The target is an HTH arsR-type domain-containing protein from Pseudomonadota.

Target sequence: MSINAYPNFPVNELSRIFKLLSEPNRLRILCSMGLDCTPVSAIIAKTGLSQTNVSFHLRAMREAGVVKGERRGSFVFYCLYDYRLLDILSELEEWRSSSNTERQKQIV

Starting binder: SIEEAYSKFLNEADEAYDYLEKKEAKKLIKQGMSEDEAEEAAQKKYRPDHPVYAEAENAKTEEEIEAALKKIKKKYNLN

Folding the sequences together gives this model.
């Protein structure tokens, strides 16, 4: 790829998002939520993480604009800000899996 | 409403910890730590106080949410 093909590619912003999502527990939290707004108690139950650990990661992701929290009556819910993130993660996993399968086929 | 109090809590608590963590990271960078290491260390320094987010989450009244916010501000002499 020519460096001149993408003169304004947001390398630093993209790097920041990858650093945020490189934490496995953040990925576990996101996967526990899926396409639904999810109460924090359900996130804890699905991930097996402590409430303090969940709150720590939710804050980091909230500050990065990945999730949003809101109270609905007696419960606090967390939702992905933009559910396209799950599609992006699925595509990344499919890319990884296909590359691994091709690498395995080359090993006889 | 309790929903508005929670939204205010999130904004103000997040701002308070962001301020404290940036101040600590700047100090660590001045002492020679890399930017990434300083940010991580600063977050770890203030991590034990994150239970106040659980207090606000479990609160049943606006006053309980306001009290959780006051704990942060009093502990770190903010405002």
């Amino acid at each position: 790829m020519s460096i001149n093909a993408y003169p304004n590619f947001p390398v630093n912003e993209l790097s920041r998002i990858f650093k945020l999502l490189s934490e496995p527990n953040r990925l576990r939290i996101l996967c526990s939520m899926g396409l639904d707004c999810t109460p924090v108690s359900a996130i804890i139950a699905k991930t097996g993480l402590s409430q303090t650990n969940v709150s720590f990661h939710l804050r980091a992701m909230r500050e990065a604009g990945v999730v949003k929290g809101e109270r609905r009556g007696s419960f606090v819910f967390y939702c992905l800000y933009d559910y396209r993130l799950l599609d992006i993660l699925s595509e990344l996993e499919e890319w990884r899996s296909s590359s691994n399968t091709e690498r395995q086929k080359q090993i006889v | 409403s309790i929903e508005e109090a929670y939204s205010k809590f999130l904004n103000e608590a997040d701002e308070a910890y962001d301020y404290l963590e940036k101040k600590e990271a700047k100090k660590l960078i001045k002492q020679g730590m890399s930017e990434d290491e300083a940010e991580e260390a600063a977050q770890k320094k203030y991590r034990p106080d994150h239970p106040v987010y659980a207090e606000a989450e479990n609160a049943k009244t606006e006053e309980e949410i306001e009290a959780a916010l006051k704990k942060i501000k009093k502990k770190y002499n903010l405002n």

All structures here were computed, and every statement about binding is a prediction, not a measurement.

## Mutant 1: E21P and A56V

In the binder's first helix, E21 formed a salt bridge with target R59. In its second, A56 hydrogen-bonded through the backbone to target R71. With E21P and A56V together, predicted affinity fell sharply, and the starting design was kept. The complex could not be modelled with confidence. Proline removes the charge and tends to disrupt a helix, a plausible cause, though valine may have contributed.

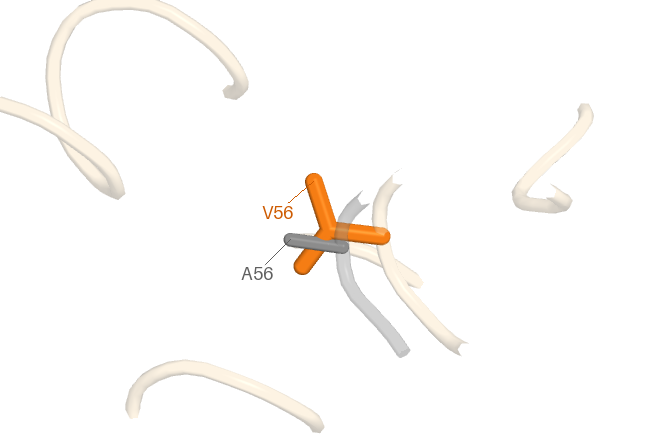
A56V on the earlier pose, with no target residue close enough to draw; close-ups show old side chains in gray, new ones in orange and target residues in blue. Here and below, any dashes link polar atoms that lie close in one sampled model; the text goes by what most predictions agree on, which may be fewer bonds.

## Mutant 2: Y17V

Y17, in the binder's first helix, packed against target R59. The valine mutant scored far below the starting design and was dropped. No reliable binding arrangement emerged. Valine is probably too short to lie along the arginine as a ring can, and it is also less comfortable in a helix.

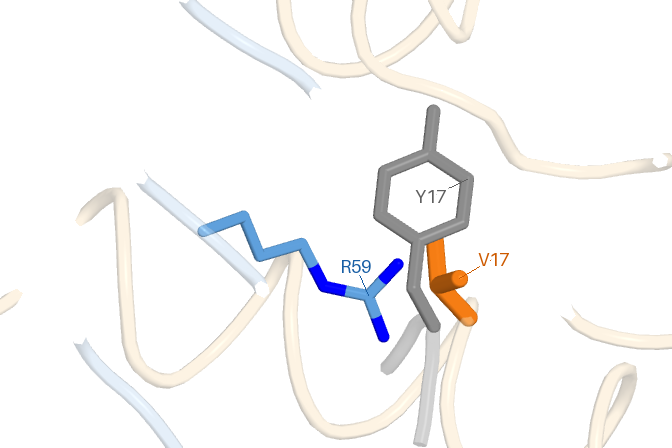
Y17V on the earlier pose, with target R59.

## Mutant 3: I2Y, Y53T, A54V and I65H

Binder I2 rested on target R71, which I65 in the third helix only grazed. In the second helix, Y53 packed on target R59 and A54 on target Q51. Changing all four was expected to reduce affinity greatly, and the mutant was set aside. Its placement was uncertain. Losing the Y53 ring and putting two beta-branched residues side by side in a helix are both possible causes.

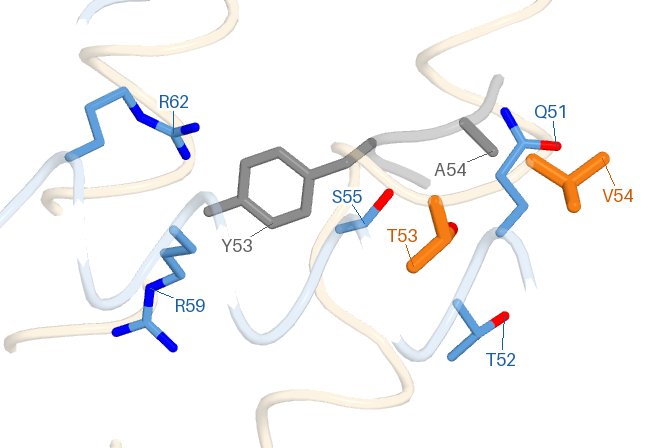
Y53T and A54V on the earlier pose, with target Q51, T52, S55, R59 and R62.

## Mutant 4: E57D

E57, in the binder's second helix, packed on target V40 and V76, hydrogen-bonded to Q51 and made a backbone hydrogen bond to R71. Predicted affinity rose with aspartate, making this the best design so far. Of those contacts, D57 retained only the packing on V76, and binder Y17 also lost its packing on target R59. A shorter acid may fit more easily here, but the contacts did not explain the gain.

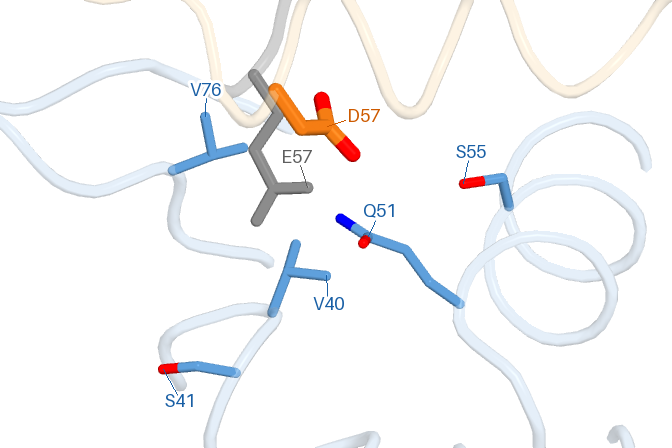
E57D with target V40, S41, Q51, S55 and V76.

## Mutant 5: A25K and P51L

A25, in the binder's first helix, had no lasting contact with the target, while P51, in the second, packed on target T52. The modelled interaction got much stronger with A25K and P51L, and both were carried forward. K25 made no consistent contact either, and L51 only brushed T52. However, binder Q43 now packed on target F56, and binder H50 on target S55. Replacing proline may have let the second helix settle against the target, although neither change was tried alone.

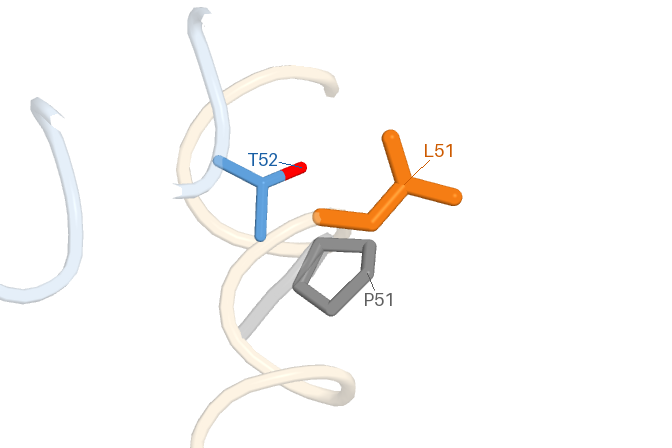
P51L with target T52.

## Mutant 6: Y6L

Y6, early in the binder's first helix, lay against E70, R71 and V76 on the target's strands. The leucine mutant was expected to be a much weaker binder than the best design so far and was discarded. It had no dependable pose. Leucine is hydrophobic too, so the loss suggests that this patch needs the reach and flat face of a ring.

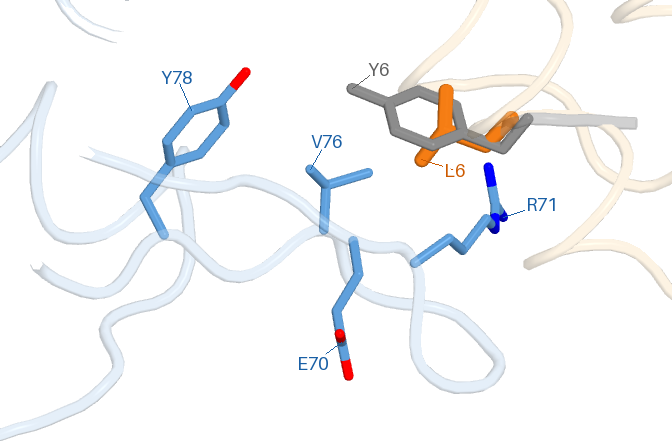
Y6L on the earlier pose, with target E70, R71, V76 and Y78.

## Mutant 7: E3Q and Q43D

Binder E3 packed on target R71 and hydrogen-bonded to the backbone of target G73, while binder Q43 packed on target F56. The pair of changes scored far below the best design so far and was not kept. Q3 hardly reached R71 and lacked the bond to G73, whereas D43 still packed on F56. Binder D14 gained packing on target E63, and binder D57 a backbone hydrogen bond to R71. The loosened hold at position 3 may have outweighed these gains, though an acid against the F56 ring could also have been costly.

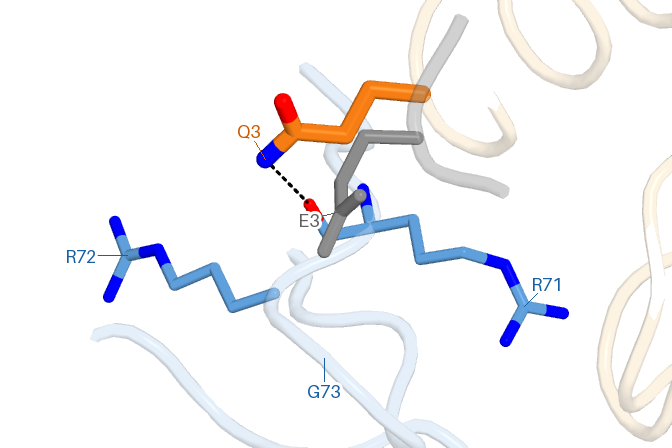
E3Q with target R71, R72 and G73.

## Mutant 8: E3I, D14K, A54K and I65S

Binder E3 contacted target R71 and G73, and binder D14 formed a salt bridge with target R62 while sitting near the like-charged E63. Binder A54 packed on target Q51, and I65 skimmed target R71. Predicted affinity dropped steeply with these four changes, and none was retained. The binder could not be placed reliably. Removing two acids and adding two lysines probably suited this arginine-rich surface poorly.

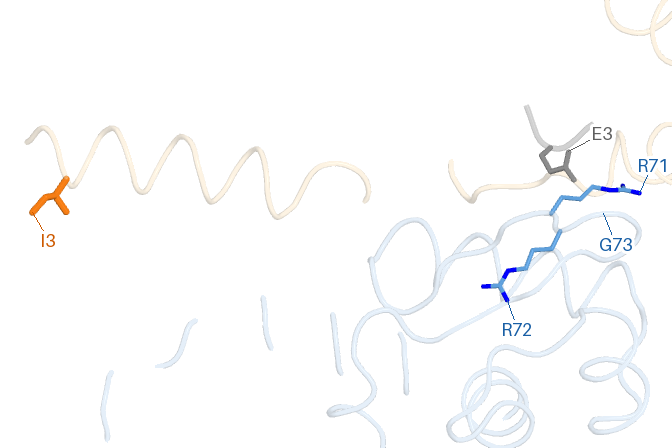
E3I on the earlier pose, with target R71, R72 and G73.

## Mutant 9: E21V

Binder E21 was still paired with target R59 in a salt bridge. Valine made the modelled interaction far weaker, so glutamate stayed. No convincing complex was obtained. Valine, like the proline tried earlier, cannot pair with arginine, and this lone change suggests that the salt bridge matters, although glutamate also supports a helix better.

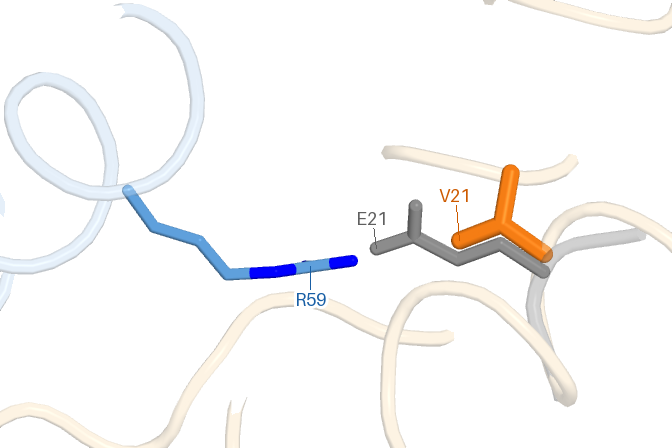
E21V on the earlier pose, with target R59.

## Mutant 10: D36A and D57N

In the binder's second helix, D36 made a salt bridge with target K19 and D57 packed on target V76. Together, D36A and D57N were expected to reduce affinity severely, and both were dropped. The pose was unresolved. Each change removed a negative charge facing a largely basic surface, and alanine could not bridge to K19, but their separate effects remained unknown.

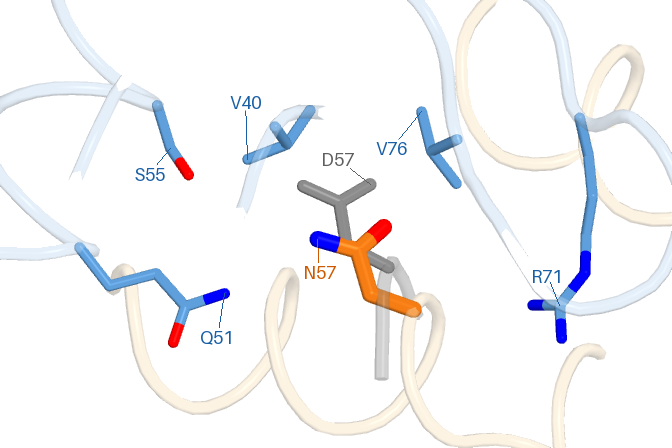
D57N on the earlier pose, with target V40, Q51, S55, R71 and V76.

## Mutant 11: A54M

The methyl group of A54, in the binder's second helix, sat against target Q51. Methionine scored far below alanine and was rejected. M54 still packed on Q51, so the contacts alone did not account for the loss. Space may be tight here, which would also fit the results of the mutants containing V54 and K54.

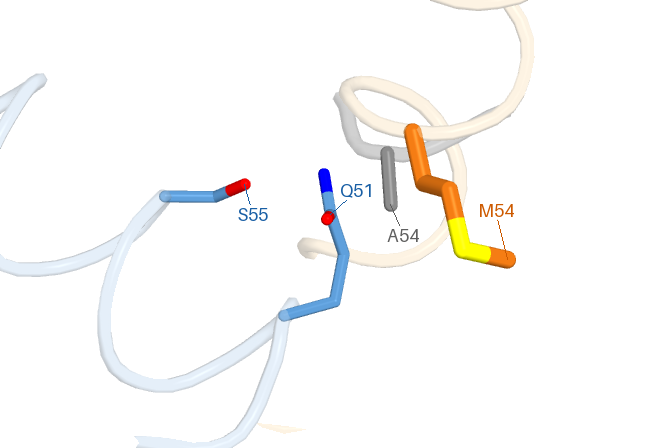
A54M with target Q51 and S55.

## Mutant 12: D18N and R47V

Binder D18 lay near target E63, a like charge. R47, in the binder's second helix, hydrogen-bonded to target N53 and packed on F56. This double mutant was expected to be a far weaker binder, leaving the best design so far unchanged. Its position on the target was poorly defined. Asparagine should have eased the repulsion, so the likelier cause was valine, which is short and has no side-chain group to bond with N53.

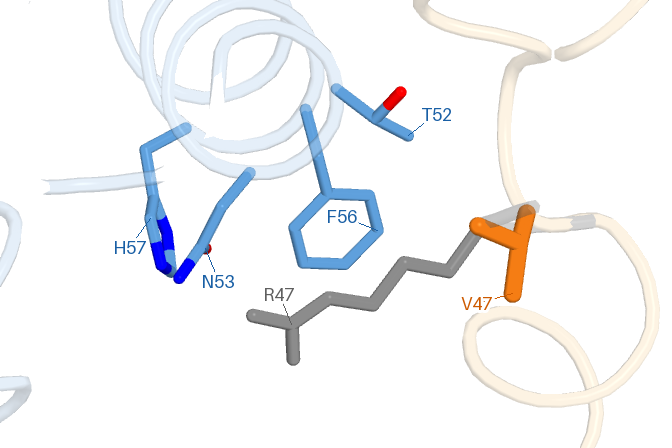
R47V on the earlier pose, with target T52, N53, F56 and H57.

## Mutant 13: Y6H, D14N, Y17F and A54I

Binder Y6 covered target E70, R71 and V76, and binder D14 bridged to target R62, close to E63. Binder Y17 by then only grazed target R59, and A54 packed on target Q51. Predicted affinity fell a long way, and the four changes were abandoned. No trustworthy pose resulted. A smaller ring at 6, a missing charge at 14 or extra bulk at 54 could each have been responsible, and the effect of Y17F could not be separated out.

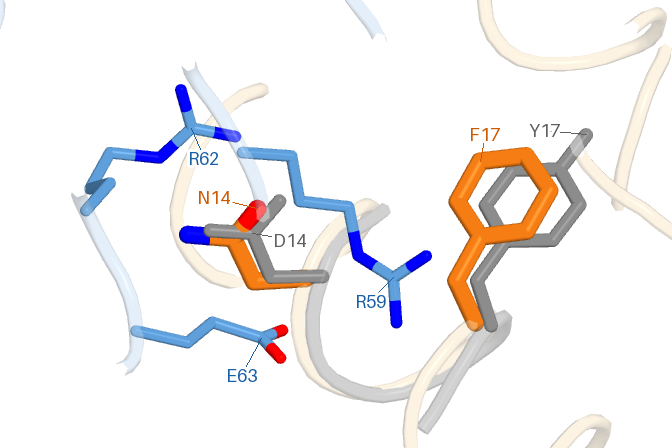
D14N and Y17F on the earlier pose, with target R59, R62 and E63.

## Mutant 14: D18S, E40K, R47Y and K60E

Binder D18 sat near target E63, and binder E40 made no regular contact. Binder R47 bonded to target N53 and packed on F56, while K60, in a binder loop, brushed target R71. The combination was expected to enhance affinity and became the best design so far.

Y47 preserved the hydrogen bond to N53 and packed on T52, N53 and F56. S18 lightly touched target R59 and E63, K40 remained without a steady partner, and E60 only brushed R71. Tyrosine offers both a broad ring and a hydrogen-bonding tip, which valine lacked. That may explain the gain, as may the removal of like charges near E63 and R71, but no change was isolated.

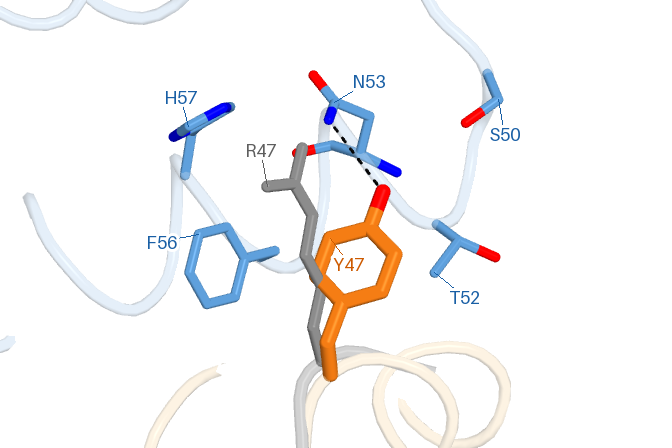
R47Y with target S50, T52, N53, F56 and H57.

## Mutant 15: L10Y

L10, in the binder's first helix, packed against target R62 and G69. With tyrosine there, the modelled interaction got much weaker, and leucine was retained. The mutant found no well-defined pose. The larger, rigid ring probably did not fit the space that leucine filled.

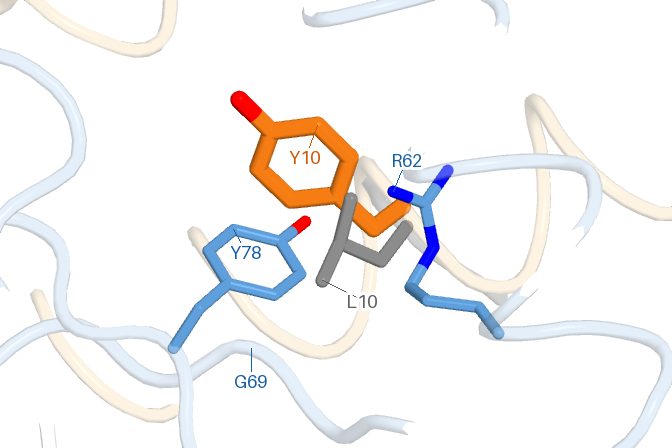
L10Y on the earlier pose, with target R62, G69 and Y78.

## Mutant 16: L10M and A59S

Binder L10 touched target R62 and G69, and A59, in a binder loop, made a backbone hydrogen bond to target R71. The mutant scored well below the best design so far, by a large margin, and was not kept. S59 preserved the backbone bond, and binder A56 gained one to R71. M10 packed on R62 but no longer on G69, and binder Y6 lost its packing on target E70. This suggests that leucine's branched shape helps seat the first helix, although A59S could not be ruled out.

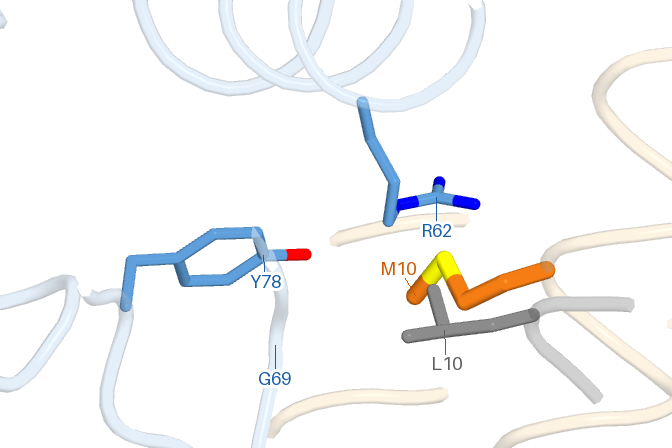
L10M with target R62, G69 and Y78.

## Mutant 17: E3D, L10R, E39A and Y53E

Binder E3 contacted target R71 and G73, and binder L10 packed on target R62 and G69. In the binder's second helix, E39 formed a salt bridge with target K19, and Y53 lay on target S55 and R59. These changes brought a large fall in predicted affinity and were discarded. The modelled arrangement was unreliable. Arginine at 10 would put a like charge beside R62, but the shorter acid at 3, the lost bridge and the lost ring could all have contributed.

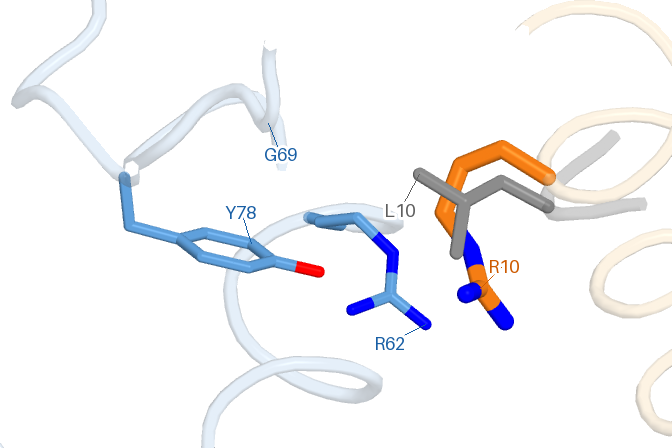
L10R with target R62, G69 and Y78.

## Mutant 18: D14K and H50V

Binder D14 paired with target R62, near E63. H50, in the binder's second helix, packed on target S55, F56 and R59 and hydrogen-bonded to R59. Changing both was expected to give a much weaker binder, and neither change was carried forward. No clear binding mode appeared. Lysine would repel R62, and valine has neither histidine's ring nor its hydrogen-bonding nitrogens, so either could explain the loss.

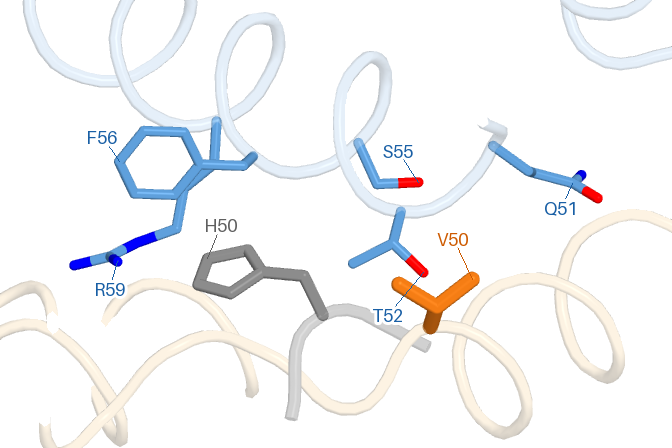
H50V on the earlier pose, with target Q51, T52, S55, F56 and R59.

## Mutant 19: E60Q

E60, in the binder loop, made only glancing contact with target R71. Predicted affinity was essentially unchanged with glutamine, and E60 was kept. Q60 touched R71 just as lightly, suggesting that a negative charge added little at this edge of the interface.

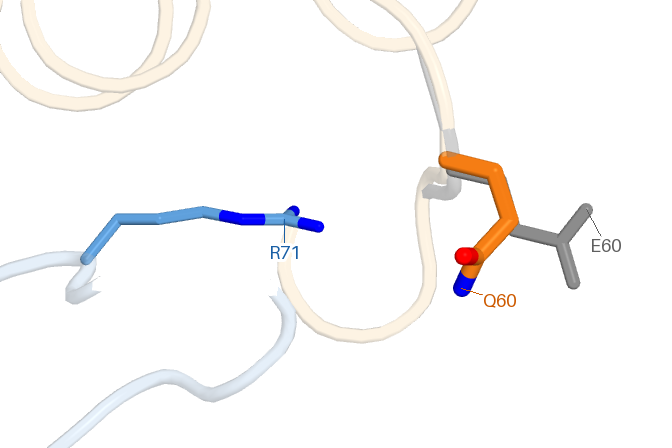
E60Q with target R71.

## What this target wants from a binder

The best design overall was mutant 14, carrying D18S, A25K, E40K, R47Y, P51L, E57D and K60E. Its predicted affinity was far above that of the starting design, and its interface was modelled with confidence.

Final binder: SIEEAYSKFLNEADEAYSYLEKKEKKKLIKQGMSEDEAEKAAQKKYYPDHLVYAEADNAETEEEIEAALKKIKKKYNLN

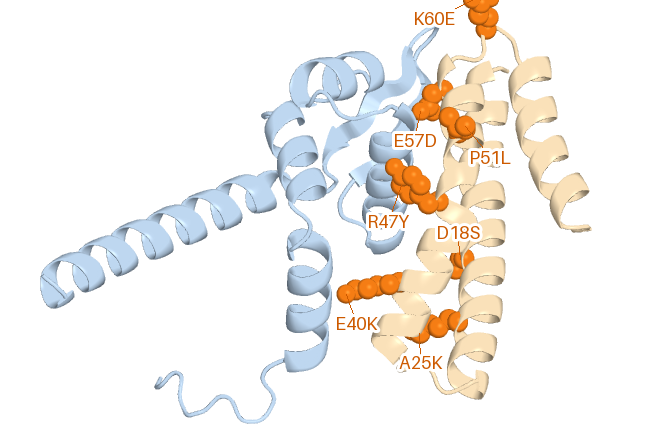
The whole final complex, with the target in pale blue, the binder in pale orange and side chains that differ from the start as orange spheres.

The predictions favored acids facing the target's basic residues: binder E21 at R59, D14 at R62, D36 and E39 at K19, and E3 beside R71. Only position 21 was tested alone. They also favored rings laid across the surface: binder Y6 on target E70, R71 and V76, Y17 on R59, and, with less direct evidence, Y47 on T52, N53 and F56, H50 on S55, F56 and R59, and Y53 on S55 and R59.

Elsewhere, fit seemed to matter most. The models preferred leucine at binder position 10 against target R62 and G69, alanine at 54 against Q51, and aspartate over glutamate at 57 against V76. Leucine in place of proline at 51 came with the largest predicted gain, shared with A25K, while position 60 accepted glutamate or glutamine.

The predictions argued against trading the rings for aliphatic side chains, removing the salt-bridging acids, placing positive charges beside target R62, and adding bulk at binder positions 10 or 54.